The binder covers a mostly helical surface on a bacterial HEPN domain-containing protein. Lysines and arginines are plentiful there, interspersed with small, polar and hydrophobic side chains.

Target sequence: MNSEPNINSVLRKAKYKLKTAHIDFENGQYDDAVSRAYYAVYHAMTAALLFKGQVYSSHARTIGAFNRDLIKSGVFPKNFTRMIHDLFDDRQLGDYDVDMSFEREIAEKNIKNAEMILSAVEKYLFG

Starting binder, a 64-residue minibinder: NDDEENDKFLAEGTPLFDEAYAAGDEKLTRRIFRALLDRADTSKRYDAVIDPFIALFEKFFANV

The two are predicted to dock like this:
């Protein structure tokens, strides 16, 4: 019934990914920062779904279930759909070599959005 | 008035999304979705894009 060690360890993994995203950002590794910010959110979504007793084997099903069961239902703000889309889409573009100023702004936004989602998920799990 | 223009944009764009989605045109579907998402975000009409977003992932990213 209770998956406390799994939820806590998944959330700790999410926090670790976010911490390393900040380190990558500070070192000018914006593609890596974007990738880690996405994985922080992915693990946060996994933790939230696990709290509801749901586990999925793919990123797409995890993202879909989070949007259907936790955003559409009103548990989390509906603008999270935009944030999750951008995090996923920007990670898909991570190998692209674009203007440094442009890449920095994307990485900064994605880290900020990942922080918001992770904080909201923490509140949902433990608040 | 901006609310009417936003509603019109989302109402006109949704069938274009559905057409591209049904055709299996991933690149065009994602392009249309991004336009809908941008307008929904600036107008705070997120209900218009949640189901399209779920559908997009179900069809084009099932193995990600």
């Amino acid at each position: 019934m209770n998956s406390e060690p799994n939820i806590n360890s998944v959330l700790r993994k999410a926090k670790y990914k976010l911490k390393t995203a900040h380190i990558d950002f500070e070192n000018g590794q914006y593609d890596d920062a974007v990738s880690r910010a996405y994985y922080a959110v992915y693990h946060a979504m996994t933790a939230a779904l696990l709290f509801k007793g749901q586990v999925y084997s793919s990123h797409a099903r995890t993202i879909g279930a989070f949007n259907r069961d936790l955003i559409k239902s009103g548990v989390f703000p509906k603008n999270f759909t935009r944030m999750i889309h951008d995090l996923f889409d920007d990670r898909q573009l991570g190998d692209y070599d674009v203007d440094m100023s442009f890449e920095r702004e994307i990485a900064e936004k994605n880290i900020k959005n990942a922080e918001m989602i992770l904080s909201a998920v923490e509140k949902y799990l433990f608040g | 008035n901006d609310d009417e223009e936003n509603d019109k944009f989302l109402a006109e764009g949704t069938p274009l999304f559905d057409e591209a989605y049904a055709a299996g045109d991933e690149k065009l579907t994602r392009r249309i979705f991004r336009a809908l998402l941008d307008r929904a975000d600036t107008s705070k009409r997120y209900d218009a894009v949640i189901d399209p977003f779920i559908a997009l992932f179900e069809k084009f990213f099932a193995n990600v």

All structures here are predicted, and every verdict on binding is computed from them rather than measured.

The covered surface runs from about S58 to Q92 of the target, and the binder meets it with helices 2 and 3 and the tail that follows. Each candidate makes one substitution in the reference, meaning the best design so far.

We begin with Y46D in binder helix 3, where the tyrosine rests against target K78 and N79. When this substitution is modeled, the complex is strongly destabilized, and no reliable pose emerges. Aspartate might seem a natural partner for a lysine, but its charge probably cannot make up for the ring's broad packing surface.

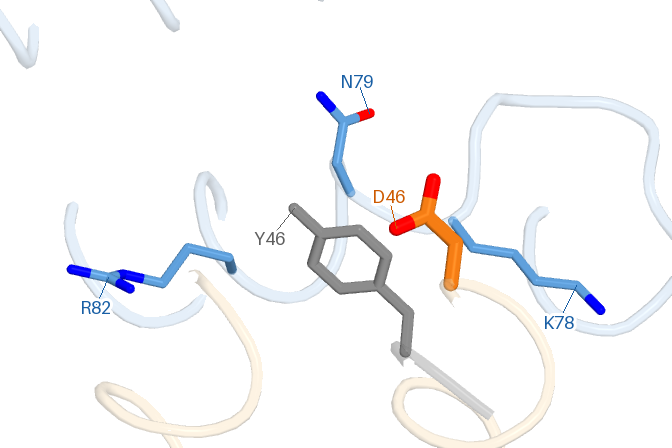
Y46D laid onto the reference's pose near target K78, N79 and R82, with the old side chain gray, the new one orange and target residues blue. Each close-up shows one of several predicted models, with close polar atoms joined by dashes; a bond that most other predictions lack is treated as absent in the text.

In D51M, the helix 3 aspartate being replaced forms a salt bridge with target K72. The substitution tends to worsen predicted binding greatly, and the binder cannot be placed with confidence. Methionine has no charge to offer the lysine, so the salt bridge may be an important anchor.

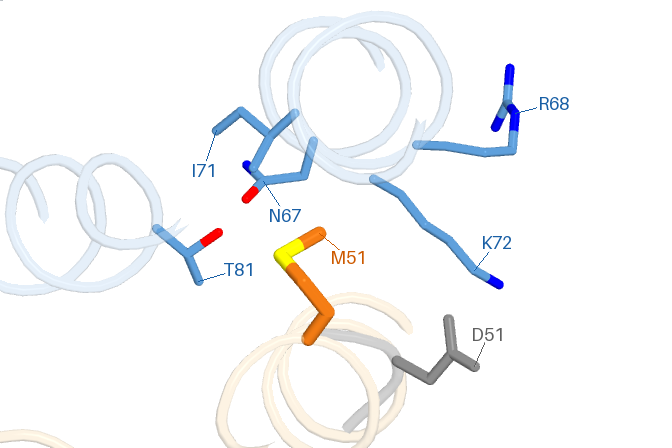
D51M laid onto the reference's pose, with target N67, R68, I71, K72 and T81.

P52L replaces a helix 3 proline that has no consistent contact with the target. Following this change, the complex shows improved predicted binding, and the candidate becomes the reference. Leucine makes no consistent contact either. Proline lacks the backbone NH used in helical hydrogen bonding, so replacing it may steady the helix that presents the neighboring interface residues.

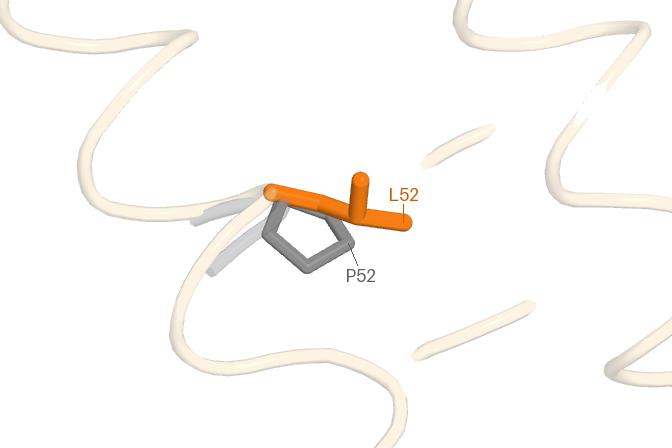
P52L, with no target residue near enough to draw.

I54A shortens a helix 3 isoleucine that lies against target G64, N67 and R68. When it is modeled, the complex is severely destabilized. Alanine only grazes those residues, and binder I50 loses its packing on target T81 while gaining a backbone hydrogen bond to N67. A methyl group is probably too small to fill the space above the target's glycine.

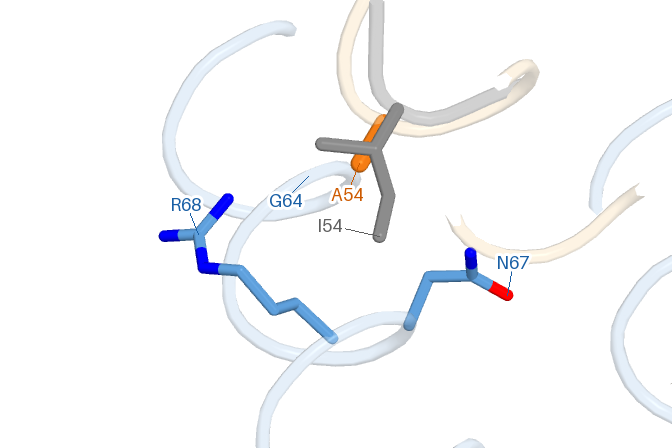
I54A beside target G64, N67 and R68.

Consider F57Q, at a helix 3 phenylalanine that contacts target A60, I63 and F88. It tends to improve predicted binding, and the reference now carries both P52L and F57Q. Glutamine keeps the same partners, while binder E58 switches its salt bridge from target R68 to R61. The slimmer, flexible side chain may let the helix settle more comfortably, even against hydrophobic neighbors.

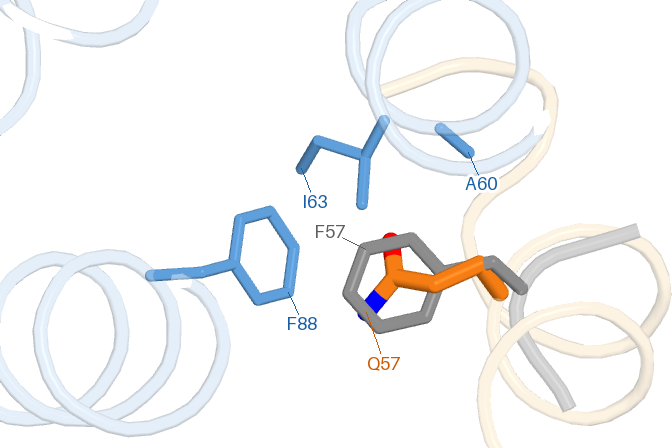
F57Q beside target A60, I63 and F88.

A48V enlarges a helix 3 alanine with no lasting target contact. Following the substitution, the modeled complex shows impaired binding. Valine also stays clear of the target, but the salt bridge from binder E58 to target R61 disappears. Valine branches at its beta carbon and suits helices less well than alanine, which could disturb the interface indirectly.

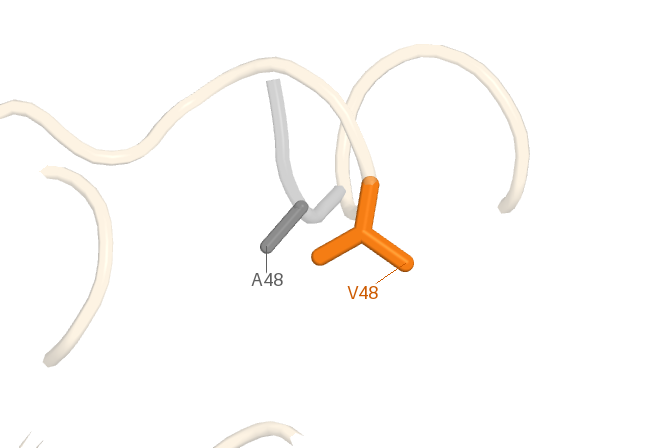
A48V, with no target residue within drawing range.

S43D puts a negative charge in helix 2, where the serine does not regularly touch the target. When it is modeled, the complex is destabilized. The aspartate finds no steady partner on the target, and the contacts do not explain the loss.

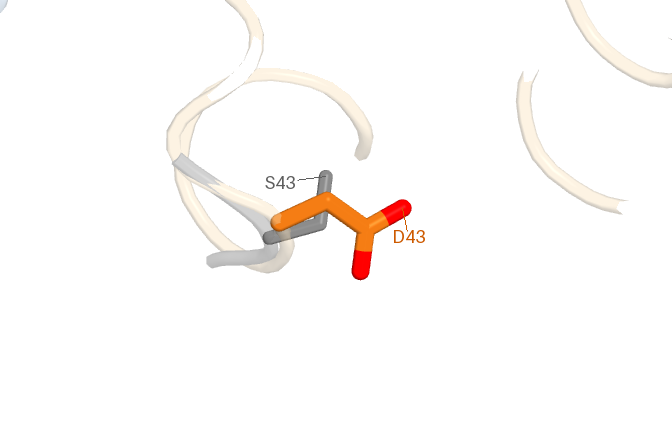
S43D, with no target residue close enough to show.

Consider E12I, at a helix 1 glutamate that makes no sustained target contact. It tends to leave predicted binding about where it was, and the reference keeps E12. Isoleucine does not engage the target either, which may be why so large a change in chemistry matters so little.

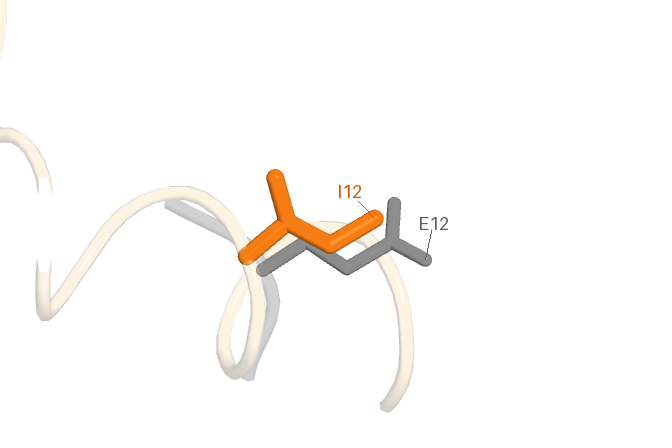
E12I, with no target residue near enough to appear.

I50F changes a helix 3 isoleucine nestled among target N67, K72, K78 and T81. Following this substitution, predicted binding is badly impaired. The ring keeps K72, K78 and T81 but trades N67 for I71. Binder D47 also stops packing on target K78, and E58 loses its salt bridge to target R61. The larger side chain seems to push the helix out of position.

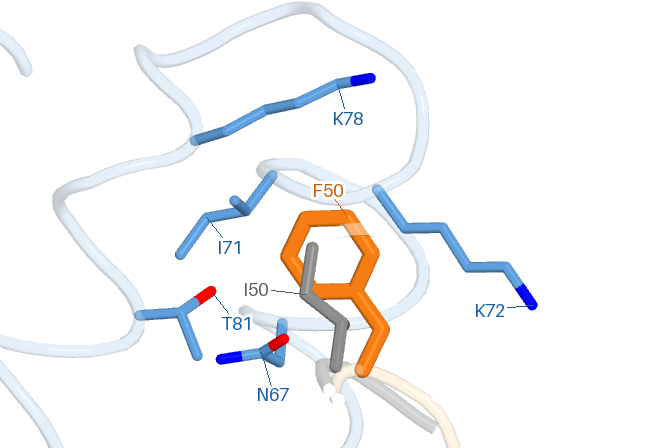
I50F among target N67, I71, K72, K78 and T81.

D41E lengthens a helix 2 aspartate that both lies against target R82 and forms a salt bridge with it. When it is modeled, the complex is destabilized. Glutamate keeps both interactions, so the contacts offer no explanation. Perhaps the longer chain gives poorer geometry or has more flexibility to lose.

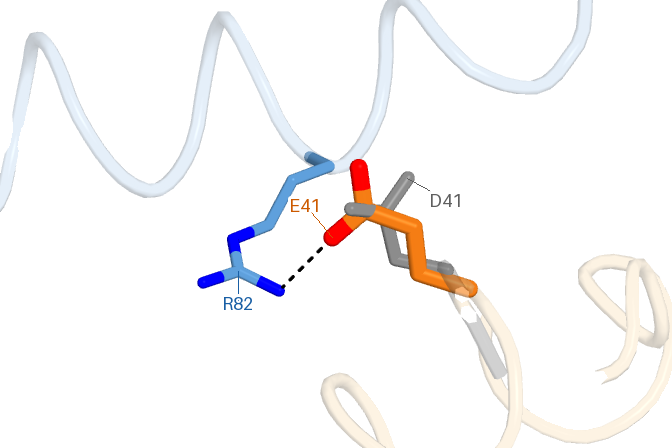
D41E beside target R82.

Consider F33H, at a helix 2 phenylalanine resting on target H85. It tends to worsen predicted binding. Histidine makes only glancing contact with H85, and binder R30 loses its salt bridge to target D89. Helix 3 adjusts too: V49 gains target T81 and I50 gains I71, while F53 leaves N67 and I54 leaves G64. The smaller, more polar ring probably supports this part of the interface less well.

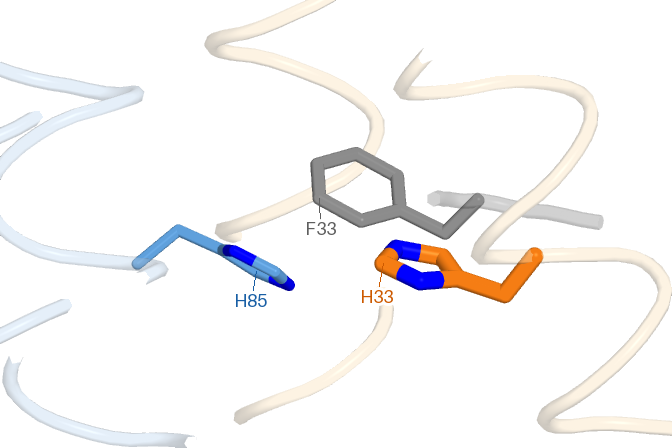
F33H beside target H85.

Y46R returns to the binder tyrosine lying on target K78 and N79. Following this substitution, the modeled complex shows greatly impaired binding. Arginine retains contact with K78 but loses N79. It gives up the aromatic ring and brings positive charge near target K78 and R82, and both changes could contribute.

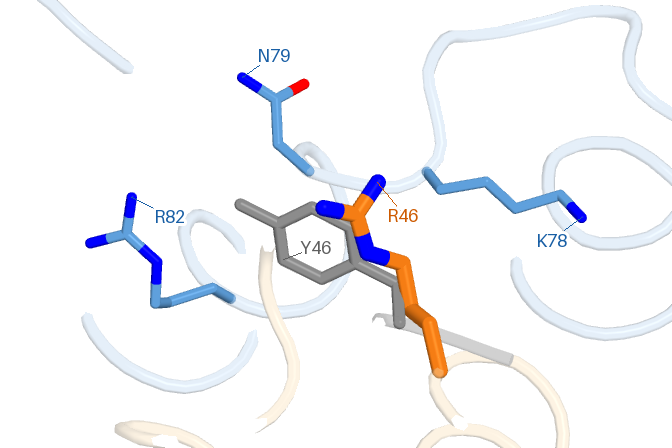
Y46R near target K78, N79 and R82.

Y46F removes only the hydroxyl from that tyrosine on target K78 and N79. When it is modeled, the complex is essentially unaffected, and the reference keeps Y46. Phenylalanine holds both contacts and also reaches target R82. Together with the aspartate and arginine candidates, this suggests that the ring matters and the hydroxyl is dispensable.

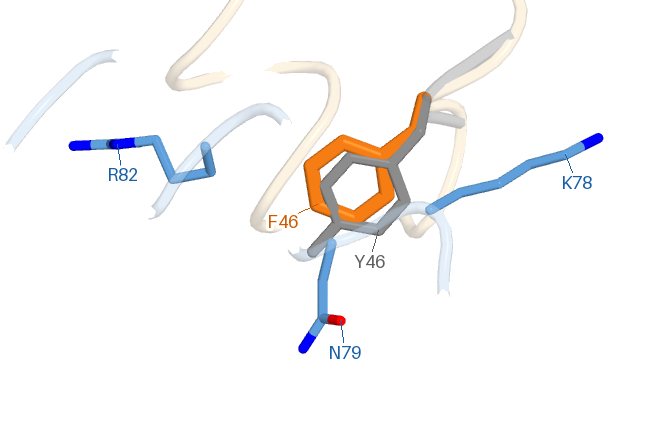
Y46F near target K78, N79 and R82.

Consider I50K, at the binder isoleucine surrounded by target N67, K72, K78 and T81. It tends to worsen predicted binding drastically, leaving no trustworthy pose. A lysine here would place positive charge between the target's own lysines, where repulsion and poorer packing are both plausible.

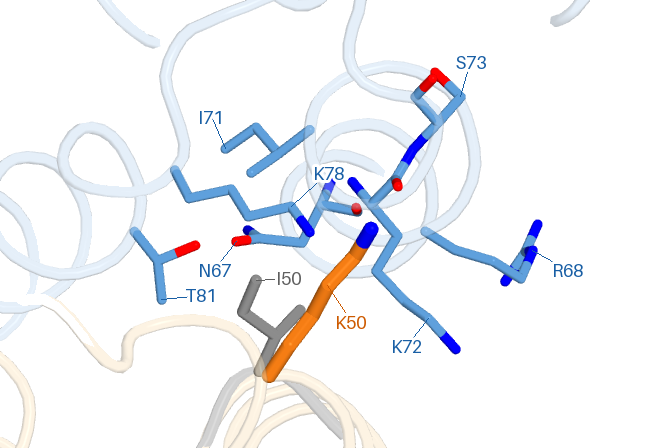
I50K laid onto the reference's pose, with target N67, R68, I71, K72, S73, K78 and T81.

Q57Y puts a ring back where the binder's glutamine touches target A60, I63 and F88. Following this change, predicted binding is sharply impaired. Tyrosine keeps those partners and adds packing and a hydrogen bond to target H85, and binder E58 regains its salt bridge with target R68. However, binder I50, F53 and I54 lose contact with target T81, I84 and G64, respectively. Tyrosine is bulkier than either phenylalanine or glutamine, and accommodating it probably costs the rest of the helix its fit.

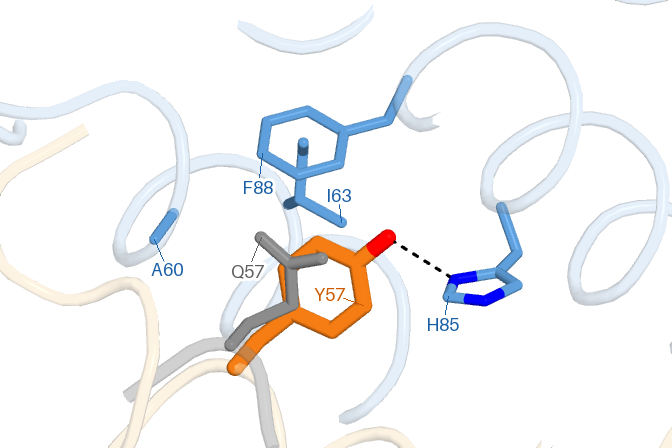
Q57Y beside target A60, I63, H85 and F88.

I54L swaps the binder isoleucine on target G64, N67 and R68 for its isomer. When it is modeled, the complex is heavily destabilized. Leucine holds only R68, binder F53 loses target I84 and H85, and binder L37 loses target R82. Binder R34 gains packing on target D86 and D89 and a salt bridge to D90, apparently without compensating. Alanine and leucine both fare poorly here, so the site seems to need isoleucine's shape as well as its size.

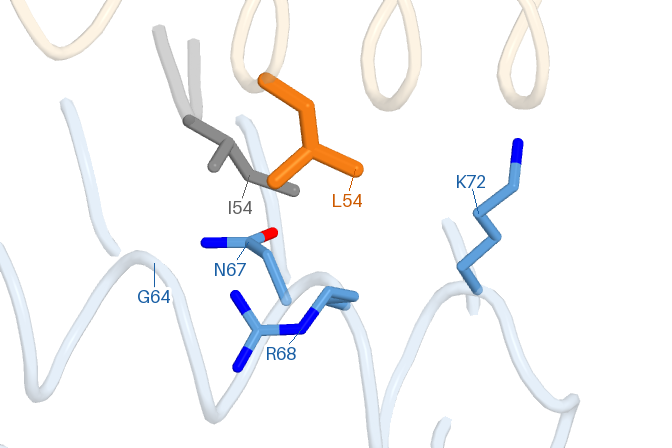
I54L near target G64, N67, R68 and K72.

Consider I50Y, again at the binder isoleucine that meets target N67, K72, K78 and T81. It tends to worsen predicted binding profoundly, and no dependable pose is found. As with phenylalanine, the ring is probably too bulky for this site.

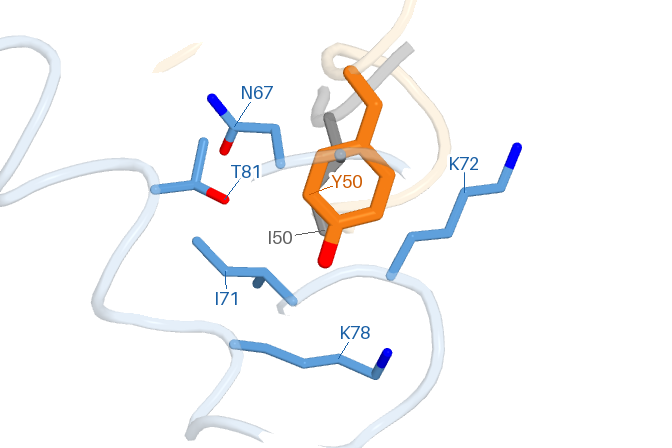
I50Y laid onto the reference's pose, with target N67, I71, K72, K78 and T81.

The best design overall carries P52L and F57Q. It is predicted to bind far better than the starting binder, and its interface is modeled with confidence.

Final binder: NDDEENDKFLAEGTPLFDEAYAAGDEKLTRRIFRALLDRADTSKRYDAVIDLFIALQEKFFANV

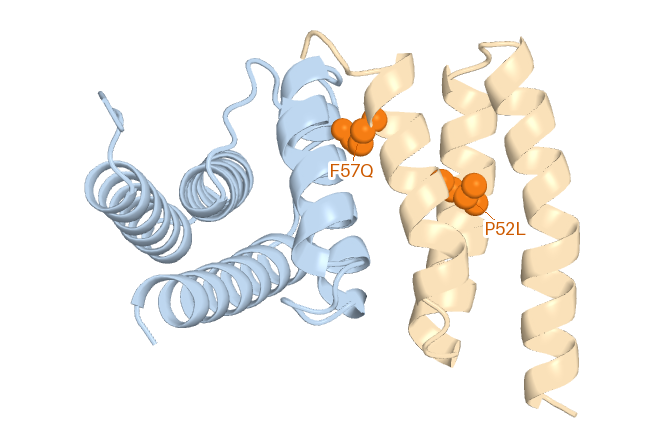
The final complex, with the target pale blue, the binder pale orange and the side chains at binder positions 52 and 57 as orange spheres.

On this target, the predictions favor a closely fitted helix 3. Binder positions 50 and 54 do best with isoleucine, the former among target N67, K72, K78 and T81, the latter over G64, N67 and R68. Position 46 calls for an aromatic ring against target K78 and N79, and position 57 prefers glutamine to either ring tried. In helix 2, phenylalanine is favored over histidine at position 33, against target H85. Binder F53 also packs broadly in the models, though it is never varied.

Around this packing, the predictions favor acidic side chains facing the target's basic ones, particularly aspartate at binder position 51 for K72 and at 41 for R82. Binder D38, D47 and E58 form further modeled salt bridges, whose individual worth is untested. Away from the target, helix-friendly residues are preferred in helix 3, with leucine over proline at 52 and alanine over valine at 48.

The changes to avoid, by these predictions, are rings or lysine at binder position 50, a smaller or differently branched side chain at 54, charge in place of the ring at 46, loss of the acid at 51, tyrosine at 57 and aspartate at 43. A new contact is a poor bargain when it costs the helix its fit elsewhere.